User: The target is a DUF4878 domain-containing protein from an Acidobacteriota bacterium, possibly just one domain of it, and the binder is a nanobody.

Target sequence: MLVMLALLAPAGDAAGPDLQSSTATESADQTAIRKVIGDYAKAIENKDLDLFKAVKPSLSADEERRARTAFASIQSQVVKITFLSIDVKEHQAVVKVTRRDTINGSIPGAFPQTFNMSKGRTGWVIDEIGR

Starting binder sequence: QVQLVESGGGLVQAGGSLTLSCVASGRISSNYILGWFRQAPGKEREFVAAIVYIDGSTNYADSVKGRFTISRDDAKNTVYLQMNSLKPEETAVYYCAAFEYLFDDDDDDENEYWGQGTQVTVSS

In silico complex, binder last:
């Protein structure tokens, strides 16, 4: 495995300055996880319950009902996710973020979320959300 | 936990006005939305109006915009729904609700509270 390219801070290569970027290389799992959590945020912003169920198939009937109530009650919602850590171990991941919403143009404040995720046949999904 | 008690329902003529009140007791968090929902016989409960607790911003169902106004009095821990130009199809049980406005964790159906409802009847 060696190393490289936009991929890499490749080892052993004394190439030009562009290849000496200190930017960490992200794994394919980390990229997929970021997309799933991005889709979670989009589901809330777009009031898209189908997308929400796609990223979190374990959504209960009570959670679905509460989602519909919240979606009906809020005029606009913008969700900003700032990733703090993505810890992948085989087919499971723990992701810690700071989330900040804008609700009807106001910002009630930032709060932490922890996503417990698993990788199945069709990709990564959210199993549980905590603080 | 939060307890919600509605009042102010009754019989009113079409075109008339009515004010509903919802008194909240118990611990109310700054992340709550307070709102009004209604359920006519044989229909699902539907959203009417909401007010975000922390900043007072409001949202209304399209069918009531311009006729209904939600407001609050923090000193009395009370949310009001002023209903003007009432229509017969707005006959329903009106419920006050308090709930958190985020999918911030999986737990806690205790984040959603409903009152017992107050009947509004609009005669044609």
């Amino acid at each position: 495995m060696l190393v490289m390219l936009a991929l890499l801070a490749p080892a052993g290569d004394a190439a030009g300055p562009d290849l000496q970027s200190s930017t960490a290389t992200e794994s394919a799992d980390q990229t997929a996880i970021r997309k799933v959590i991005g889709d979670y945020a989009k589901a809330i912003e777009n009031k898209d319950l189908d997308l929400f169920k796609a990223v979190k198939p374990s959504l209960s009937a009570d959670e679905e009902r509460r989602a519909r109530t919240a979606f009906a009650s809020i005029q606009s919602q913008v969700v900003k996710i700032t990733f703090l850590s993505i810890d992948v171990k085989e087919h499971q991941a723990v992701v810690k973020v700071t989330r900040r919403d804008t609700i009807n143009g106001s910002i009630p404040g930032a709060f932490p979320q922890t996503f417990n995720m698993s990788k199945g046949r069709t990709g990564w999904v959210i199993d549980e959300i905590g603080r | 936990q939060v307890q919600l008690v509605e009042s102010g329902g009754g019989l009113v003529q079409a075109g008339g006005s009515l004010t509903l009140s919802c008194v909240a007791s118990g611990r109310i968090s700054s992340n709550y939305i307070l709102g009004w929902f209604r359920q006519a016989p044989g229909k699902e409960r539907e959203f009417v109006a909401a007010i975000v607790y922390i900043d007072g911003s409001t949202n209304y169902a399209d069918s009531v915009k311009g006729r209904f106004t939600i407001s609050r009095d923090d000193a009395k821990n009370t949310v009001y729904l002023q209903m003007n130009s009432l229509k017969p199809e707005e006959t329903a049980v009106y419920y006050c609700a308090a709930f958190e406005y985020l999918f911030d964790d999986d737990d806690d159906d205790e984040n959603e509270y409903w009152g017992q409802g107050t009947q509004v009847t609009v005669s044609s």

Where does the nanobody sit?

Reply: The site spans the target's helical stretch from E63 to S73, hydrophobic residues such as I44 and F52, and neighboring strands and loops bearing I103, F111 and R131. CDR3 supplies much of the contact. Numbering is sequential along each chain, not by an antibody scheme. All structures and outcomes here are computed, and no binding has been measured.

User: For the first round, what's the binding verdict on N59F+F99N+Y101S?

Reply: Unfavorable: far weaker predicted binding. Originally, N59 in CDR2 hydrogen-bonds to the backbone of target A72 and S73, while in CDR3, F99 rests against target T69 and S73, and Y101 against target I103. The variant has no reliable placement, so its contacts cannot single out a cause. The starting binder remains the working design.

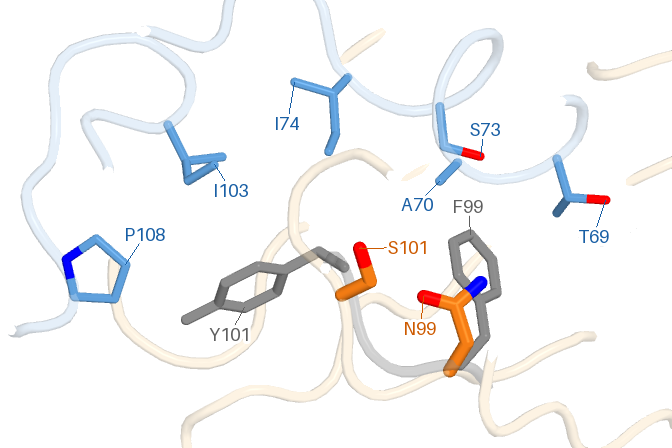
Y101S and F99N, overlaid on the earlier pose near target T69, S73 and I103, with old side chains gray, new ones orange and target residues blue. Throughout, dashed lines are the polar contacts of just the one model drawn; some don't hold up in repeat predictions, and the text doesn't count them.

User: Estimate whether N59M improves, impairs, or maintains binding.

Reply: It is predicted to impair binding. Methionine reaches target I74 as well as S73 and Q75, but cannot reproduce asparagine's hydrogen bonds. Binder D106 also loses its backbone pairing with target I129. The extra nonpolar contact apparently does not cover those losses, and N59 stays.

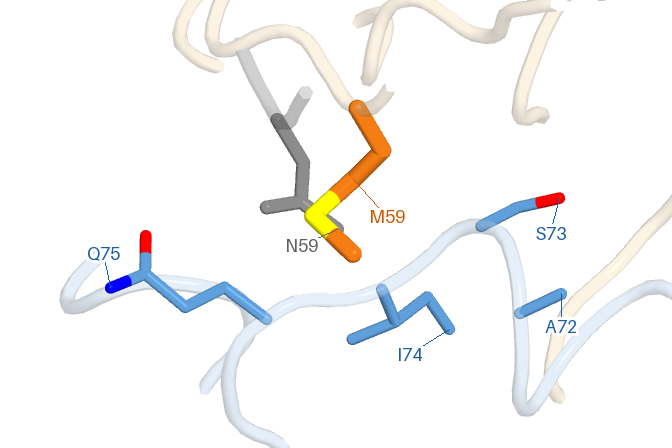
N59M beside target A72, S73, I74 and Q75.

User: Does the V52G variant bind the target more tightly than the working design?

Reply: No; predicted binding is weaker. V52 in CDR2 only grazes target I103 and N104, and glycine makes no lasting contact. So small a loss hardly explains the result, though glycine may also loosen the loop. Valine is kept.

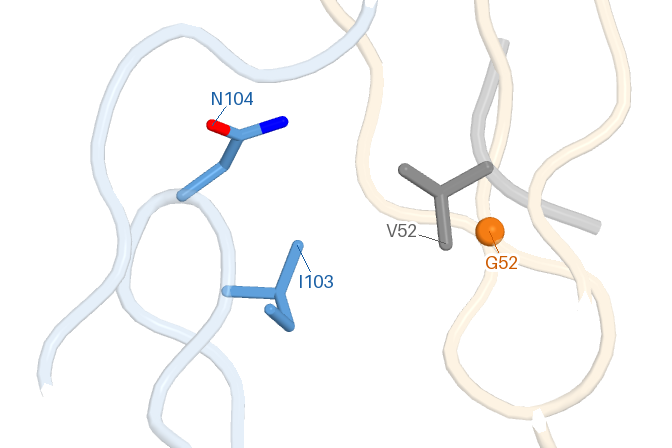
V52G near target I103 and N104.

User: Describe how the F103Y variant binds compared with the working design.

Reply: It is modelled to bind about as well. Either ring at this CDR3 position nestles among target I44, F52, A67, A70 and F71. Tyrosine adds a hydrogen bond to target Q77, but the backbone bonds to target Y40 and Q113 disappear. The shared aromatic packing probably matters most, and F103 stays.

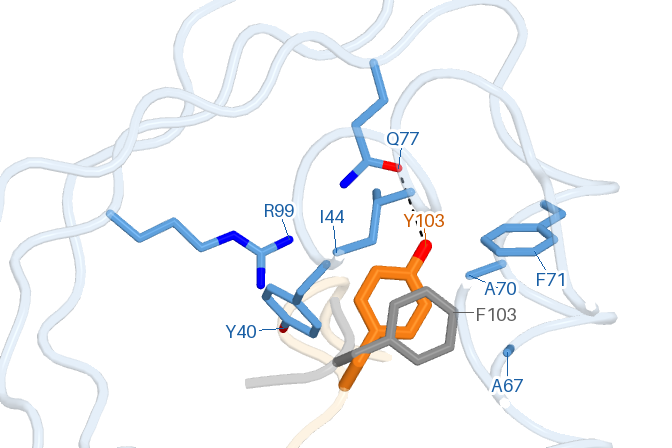
F103Y among target Y40, I44, A67, A70, F71 and Q77.

User: What happens to binding if we go with N59H+D106N+E112D?

Reply: It improves in the prediction, and this becomes the working design. H59 trades asparagine's hydrogen bonds for contact with target I74, still touching S73 and Q75. In CDR3, N106 lets go of the target, and neighboring D105 takes over the salt bridge to target K56 and the backbone pairing with I129. D112 preserves the salt bridge to target R65. This round cannot apportion the credit.

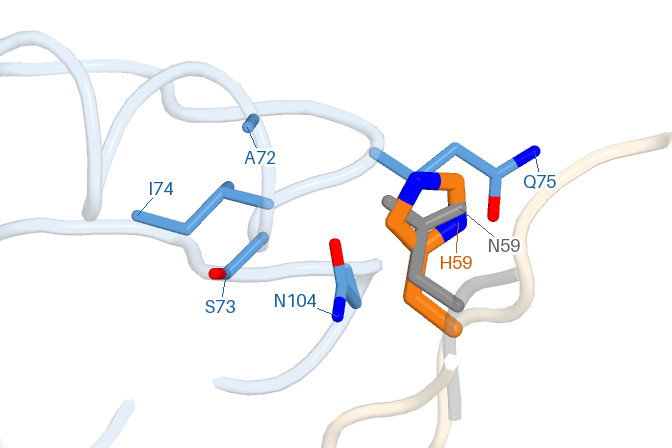
N59H beside target A72, S73, I74 and Q75.

User: What is the expected affinity change for L102Y+D105M+N106Q?

Reply: None to speak of is expected, so none is adopted. Y102 in CDR3 keeps leucine's contact with target F111 and hydrogen-bonds to R131, but loses the backbone bonds to target Y40 and R99. M105 abandons target K56 and I129 for R131, also escaping the repulsion of E63. Q106 merely brushes the surface. Gains and losses may cancel.

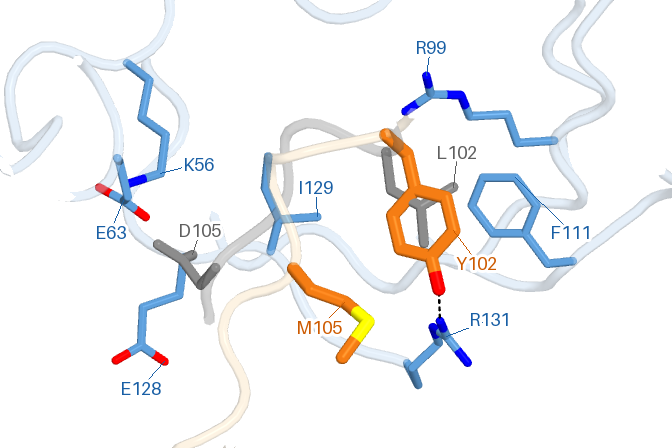
D105M and L102Y with target K56, E63, F111, I129 and R131.

User: What's the binding verdict on F99V?

Reply: Favorable: stronger predicted binding, so V99 joins the working design. Valine still touches target T69 and A70 but no longer S73. Meanwhile, binder L102 gains a backbone hydrogen bond to target Q113, and binder N31 reaches target F111. A compact hydrophobic side chain against the helix plausibly lets the loops settle better.

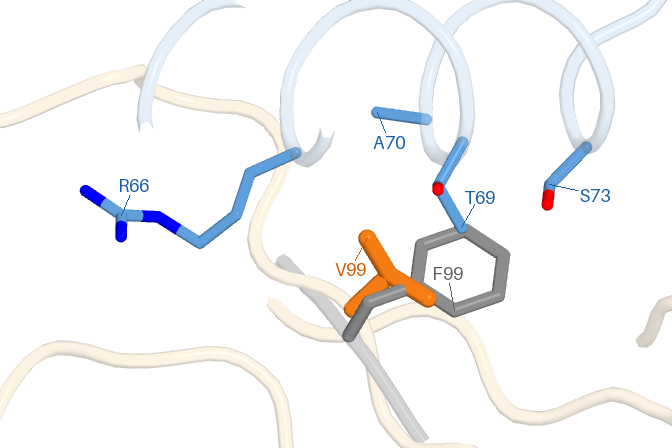
F99V facing target R66, T69, A70 and S73.

User: Estimate whether H59N+E110Q+D112E improves, impairs, or maintains binding.

Reply: The prediction is that it impairs binding. N59 retains only target Q75, losing S73 and I74. The longer E112 still touches target R66 but misses the R65 salt bridge. Position 110 in CDR3 has no stable contact either way. Either loss could be responsible, and the working design stands.

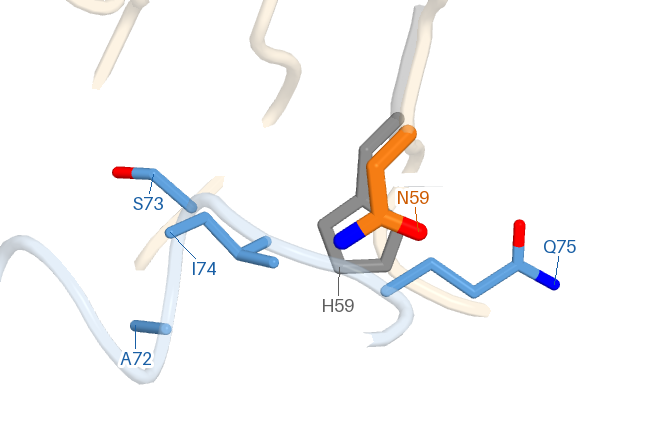
H59N near target A72, S73, I74 and Q75.

User: With H59N alone, does the binder hold the target more tightly than the working design does?

Reply: No; binding is computed to be weaker, so H59 stays. Asparagine hydrogen-bonds to the backbone of target A72 but gives up histidine's packing against S73 and I74. Methionine touched the same residues as histidine yet fared poorly, which suggests that the flat, polar ring itself suits this spot.

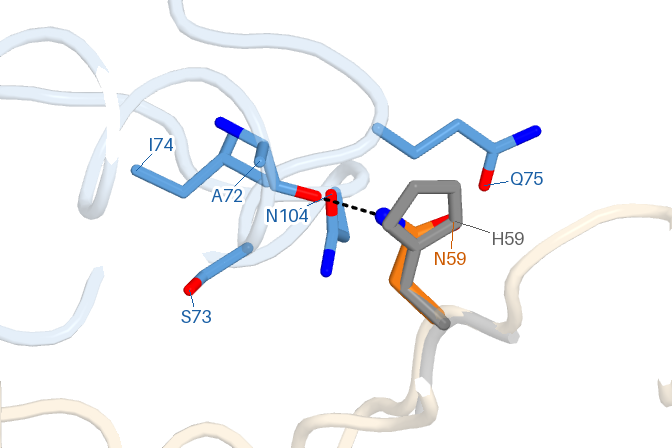
H59N with target A72, S73, I74, Q75 and N104.

User: Describe how V99W+L102A+E110Q binds compared with the working design.

Reply: It is predicted to bind far more weakly and is dropped. W99 adds a hydrogen bond to target S73, and Q110 a backbone bond to target R66. A102 loses leucine's packing against target R99 and its backbone bond to Q113, while binder N31, D104 and W114 also lose contacts. Tryptophan's bulk is a plausible cause, given valine's advantage over phenylalanine, but it is not isolated.

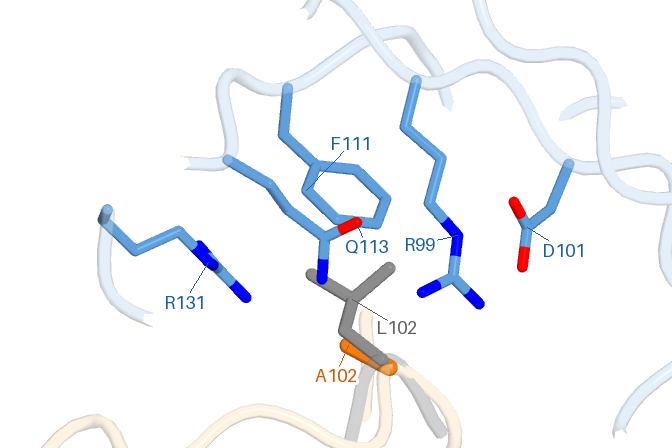
L102A near target R99, F111 and Q113.

User: What happens to binding with A50R+V99N+D105E?

Reply: Predicted binding gets far weaker, and the working design stands. R50 in CDR2 hydrogen-bonds to target S73, where alanine simply rested. N99 loses target A70, and E105 keeps the K56 salt bridge but loses the pairing with target I129. The nanobody shifts, pulling framework F37 and F47 off target T69 and A72, respectively. Arginine may be too large here, though any of the substitutions could contribute.

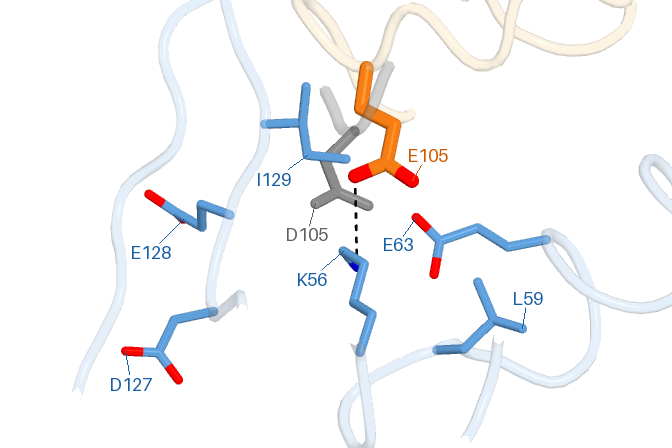
D105E with target K56, E63, E128 and I129.

User: What is the expected affinity change for S30G+N31D+D112E?

Reply: A decrease is expected, so these are left out. In CDR1, position 30 skims target F111 either way, and D31 adds a salt bridge to target R131. E112 keeps its bridge to target R65 this time and gains a hydrogen bond to T69. The contacts look richer and do not explain the decline.

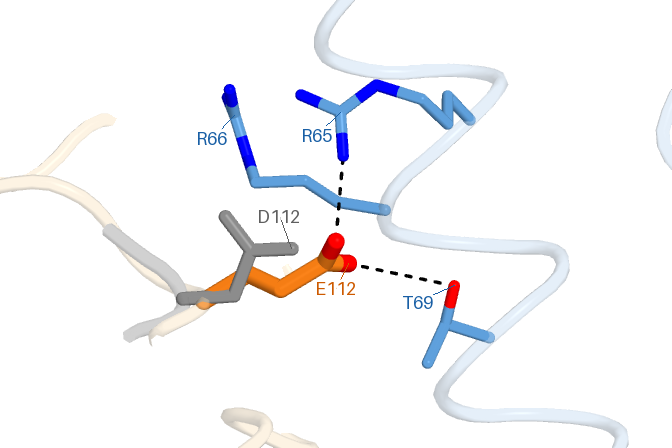
D112E beside target R65, R66 and T69.

User: What's the binding verdict on Y101S?

Reply: Unfavorable: weaker predicted binding, so Y101 stays. The tyrosine lies against target D101 and I103, with backbone hydrogen bonds to target Q77 and R99. Serine keeps only the Q77 bond, and neighboring L102 loses contacts too. The ring probably both covers the target's strand and steadies CDR3.

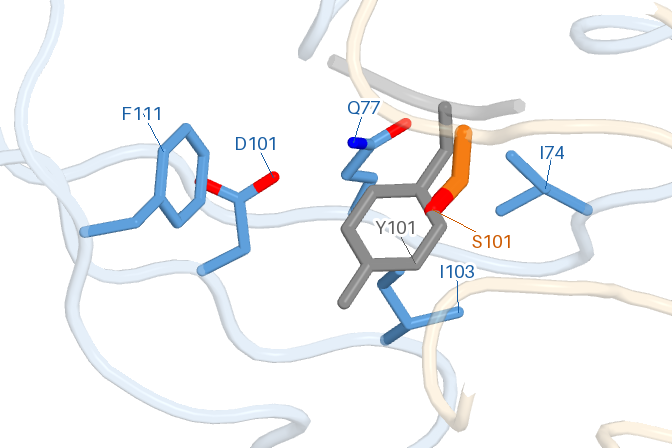
Y101S near target Q77, D101, I103 and F111.

User: Estimate whether A50F+D105F+D112R improves, impairs, or maintains binding.

Reply: It is predicted to impair binding severely, and the working design is unchanged. A50 normally sits against target S73, while D105 and D112 pair with target K56 and R65. The variant cannot be placed with confidence, so any reason is tentative: it adds bulk, removes those acids and puts a positive charge where target R65 and R66 would be.

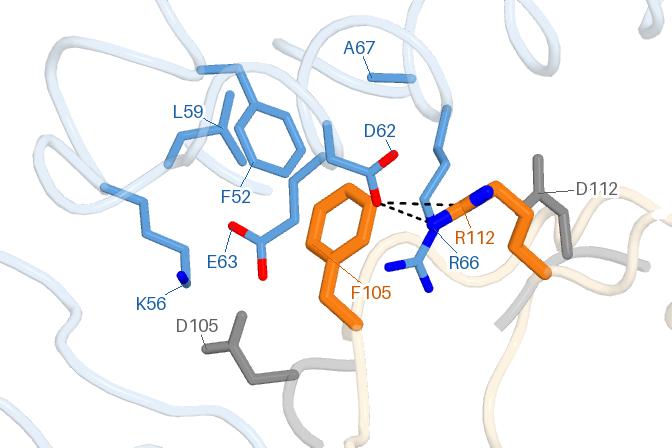
D105F and D112R with target K56, E63 and R66.

User: Does N31T+I54N+L102A bind the target more tightly than the working design?

Reply: Yes, it is predicted to bind more tightly and becomes the working design. T31 still touches target F111 and adds a hydrogen bond to R131. N54 in CDR2 keeps isoleucine's contact with target P108 and also bonds to its backbone. A102 retains the backbone bonds to target Y40, R99 and Q113, so leucine's bulk seems dispensable. Binder E100 gains a salt bridge to target R131. The credit belongs to the combination.

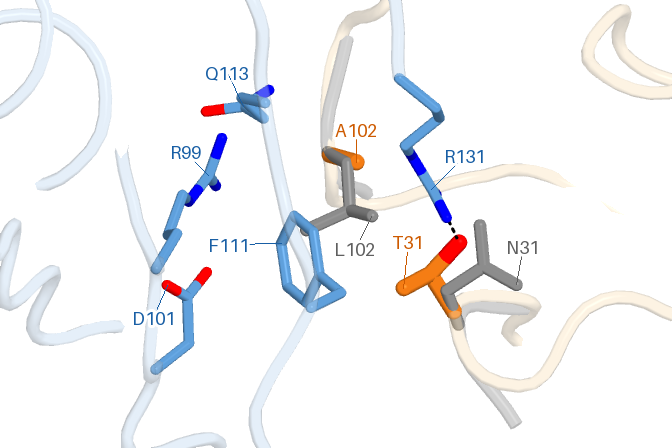
L102A and N31T with target R99, F111, Q113 and R131.

User: Describe how A50T+D104E+N111Y binds compared with the working design.

Reply: It binds more weakly in the model and is not kept. T50 adds a hydrogen bond to the backbone of target S73. In CDR3, E104 preserves aspartate's links to target Q113 and R131, while Y111 loses asparagine's faint contact with target R66. Binder E100 and D112 lose their salt bridges, which may outweigh the gains.

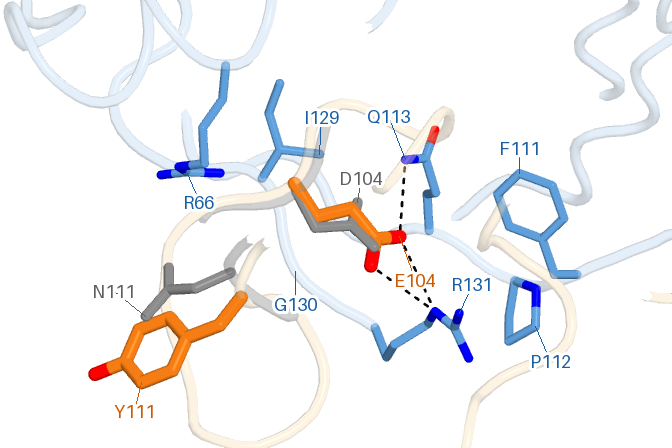
D104E and N111Y near target R66, Q113, I129 and R131.

User: What happens to binding if we go with N106D+E110Q+D112E?

Reply: Nothing much; predicted binding is roughly unchanged, as neither these substitutions nor their losses tip the balance. Position 106 stays clear of the target. Q110 forfeits the salt bridge that E110 now makes with target R131, and E112 exchanges the R65 bridge for a hydrogen bond to target T69. Those bridges seem dispensable here, but the working design stands.

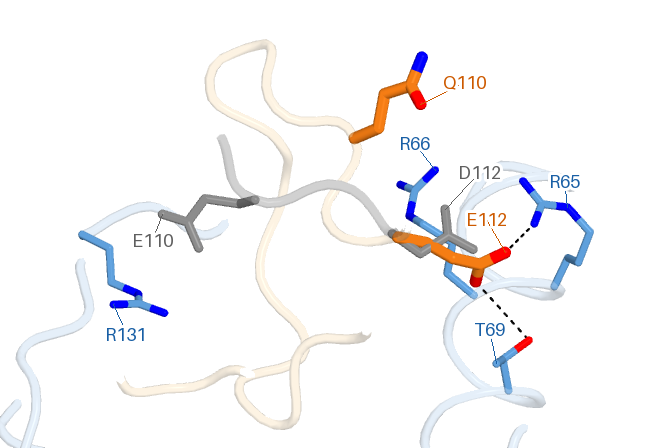
D112E and E110Q with target R65, R66, T69 and R131.

User: What is the expected affinity change for S57G+D104E+N106F?

Reply: Essentially none is expected, and these are not adopted. In CDR2, G57 makes a backbone hydrogen bond to target S106, which serine only skimmed, but binder N54 and D55 lose their packing against target P108. E104 again holds target Q113 and R131, and F106 finds no lasting partner. The exchanges appear to balance.

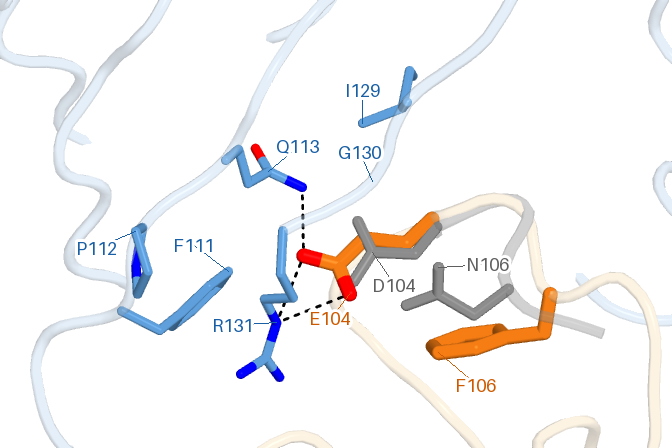
D104E and N106F near target F111, Q113, I129 and R131.

User: Which design is best overall?

Reply: The one carrying N31T+I54N+N59H+F99V+L102A+D106N+E112D. It is predicted to bind far better than the start, with a confidently modelled interface.

Final binder sequence: QVQLVESGGGLVQAGGSLTLSCVASGRISSTYILGWFRQAPGKEREFVAAIVYNDGSTHYADSVKGRFTISRDDAKNTVYLQMNSLKPEETAVYYCAAVEYAFDDNDDDENDYWGQGTQVTVSS

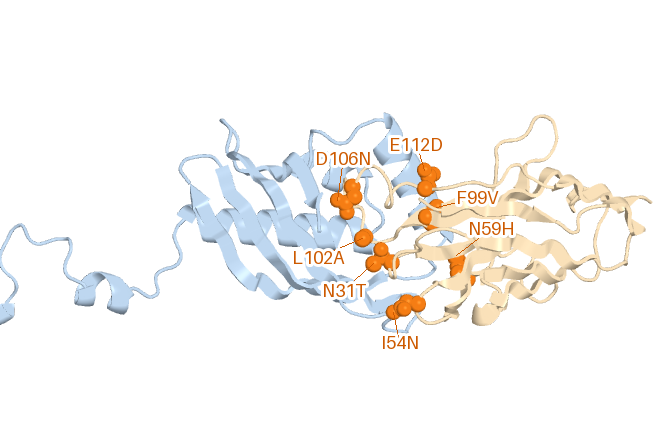
The whole final complex, with the target pale blue, the binder pale orange and side chains that differ from the start as orange spheres.

User: What does this target want from a binder?

Reply: The predictions favor an aromatic ring at binder position 103, either phenylalanine or tyrosine, among target I44, F52 and F71. They also favor tyrosine at 101 over target I103, compact valine at 99 against the helix, histidine at 59 beside target S73 to Q75, and valine over glycine at 52. Position 102 can be small while its backbone hydrogen-bonds to the target, and polar T31 and N54 help as a set with A102.

Acids at 100, 104, 105, 110 and 112 complement the target's K56, R65 and R131, though several can be traded away at little predicted cost. Position 106 is permissive once D105 takes over its contacts.

Avoid methionine or asparagine at 59 and serine at 101. Be wary of anything larger than alanine at 50, tryptophan or asparagine at 99, and arginine at 112, although these appear only in combinations. An added hydrogen bond or salt bridge does not by itself ensure better predicted binding.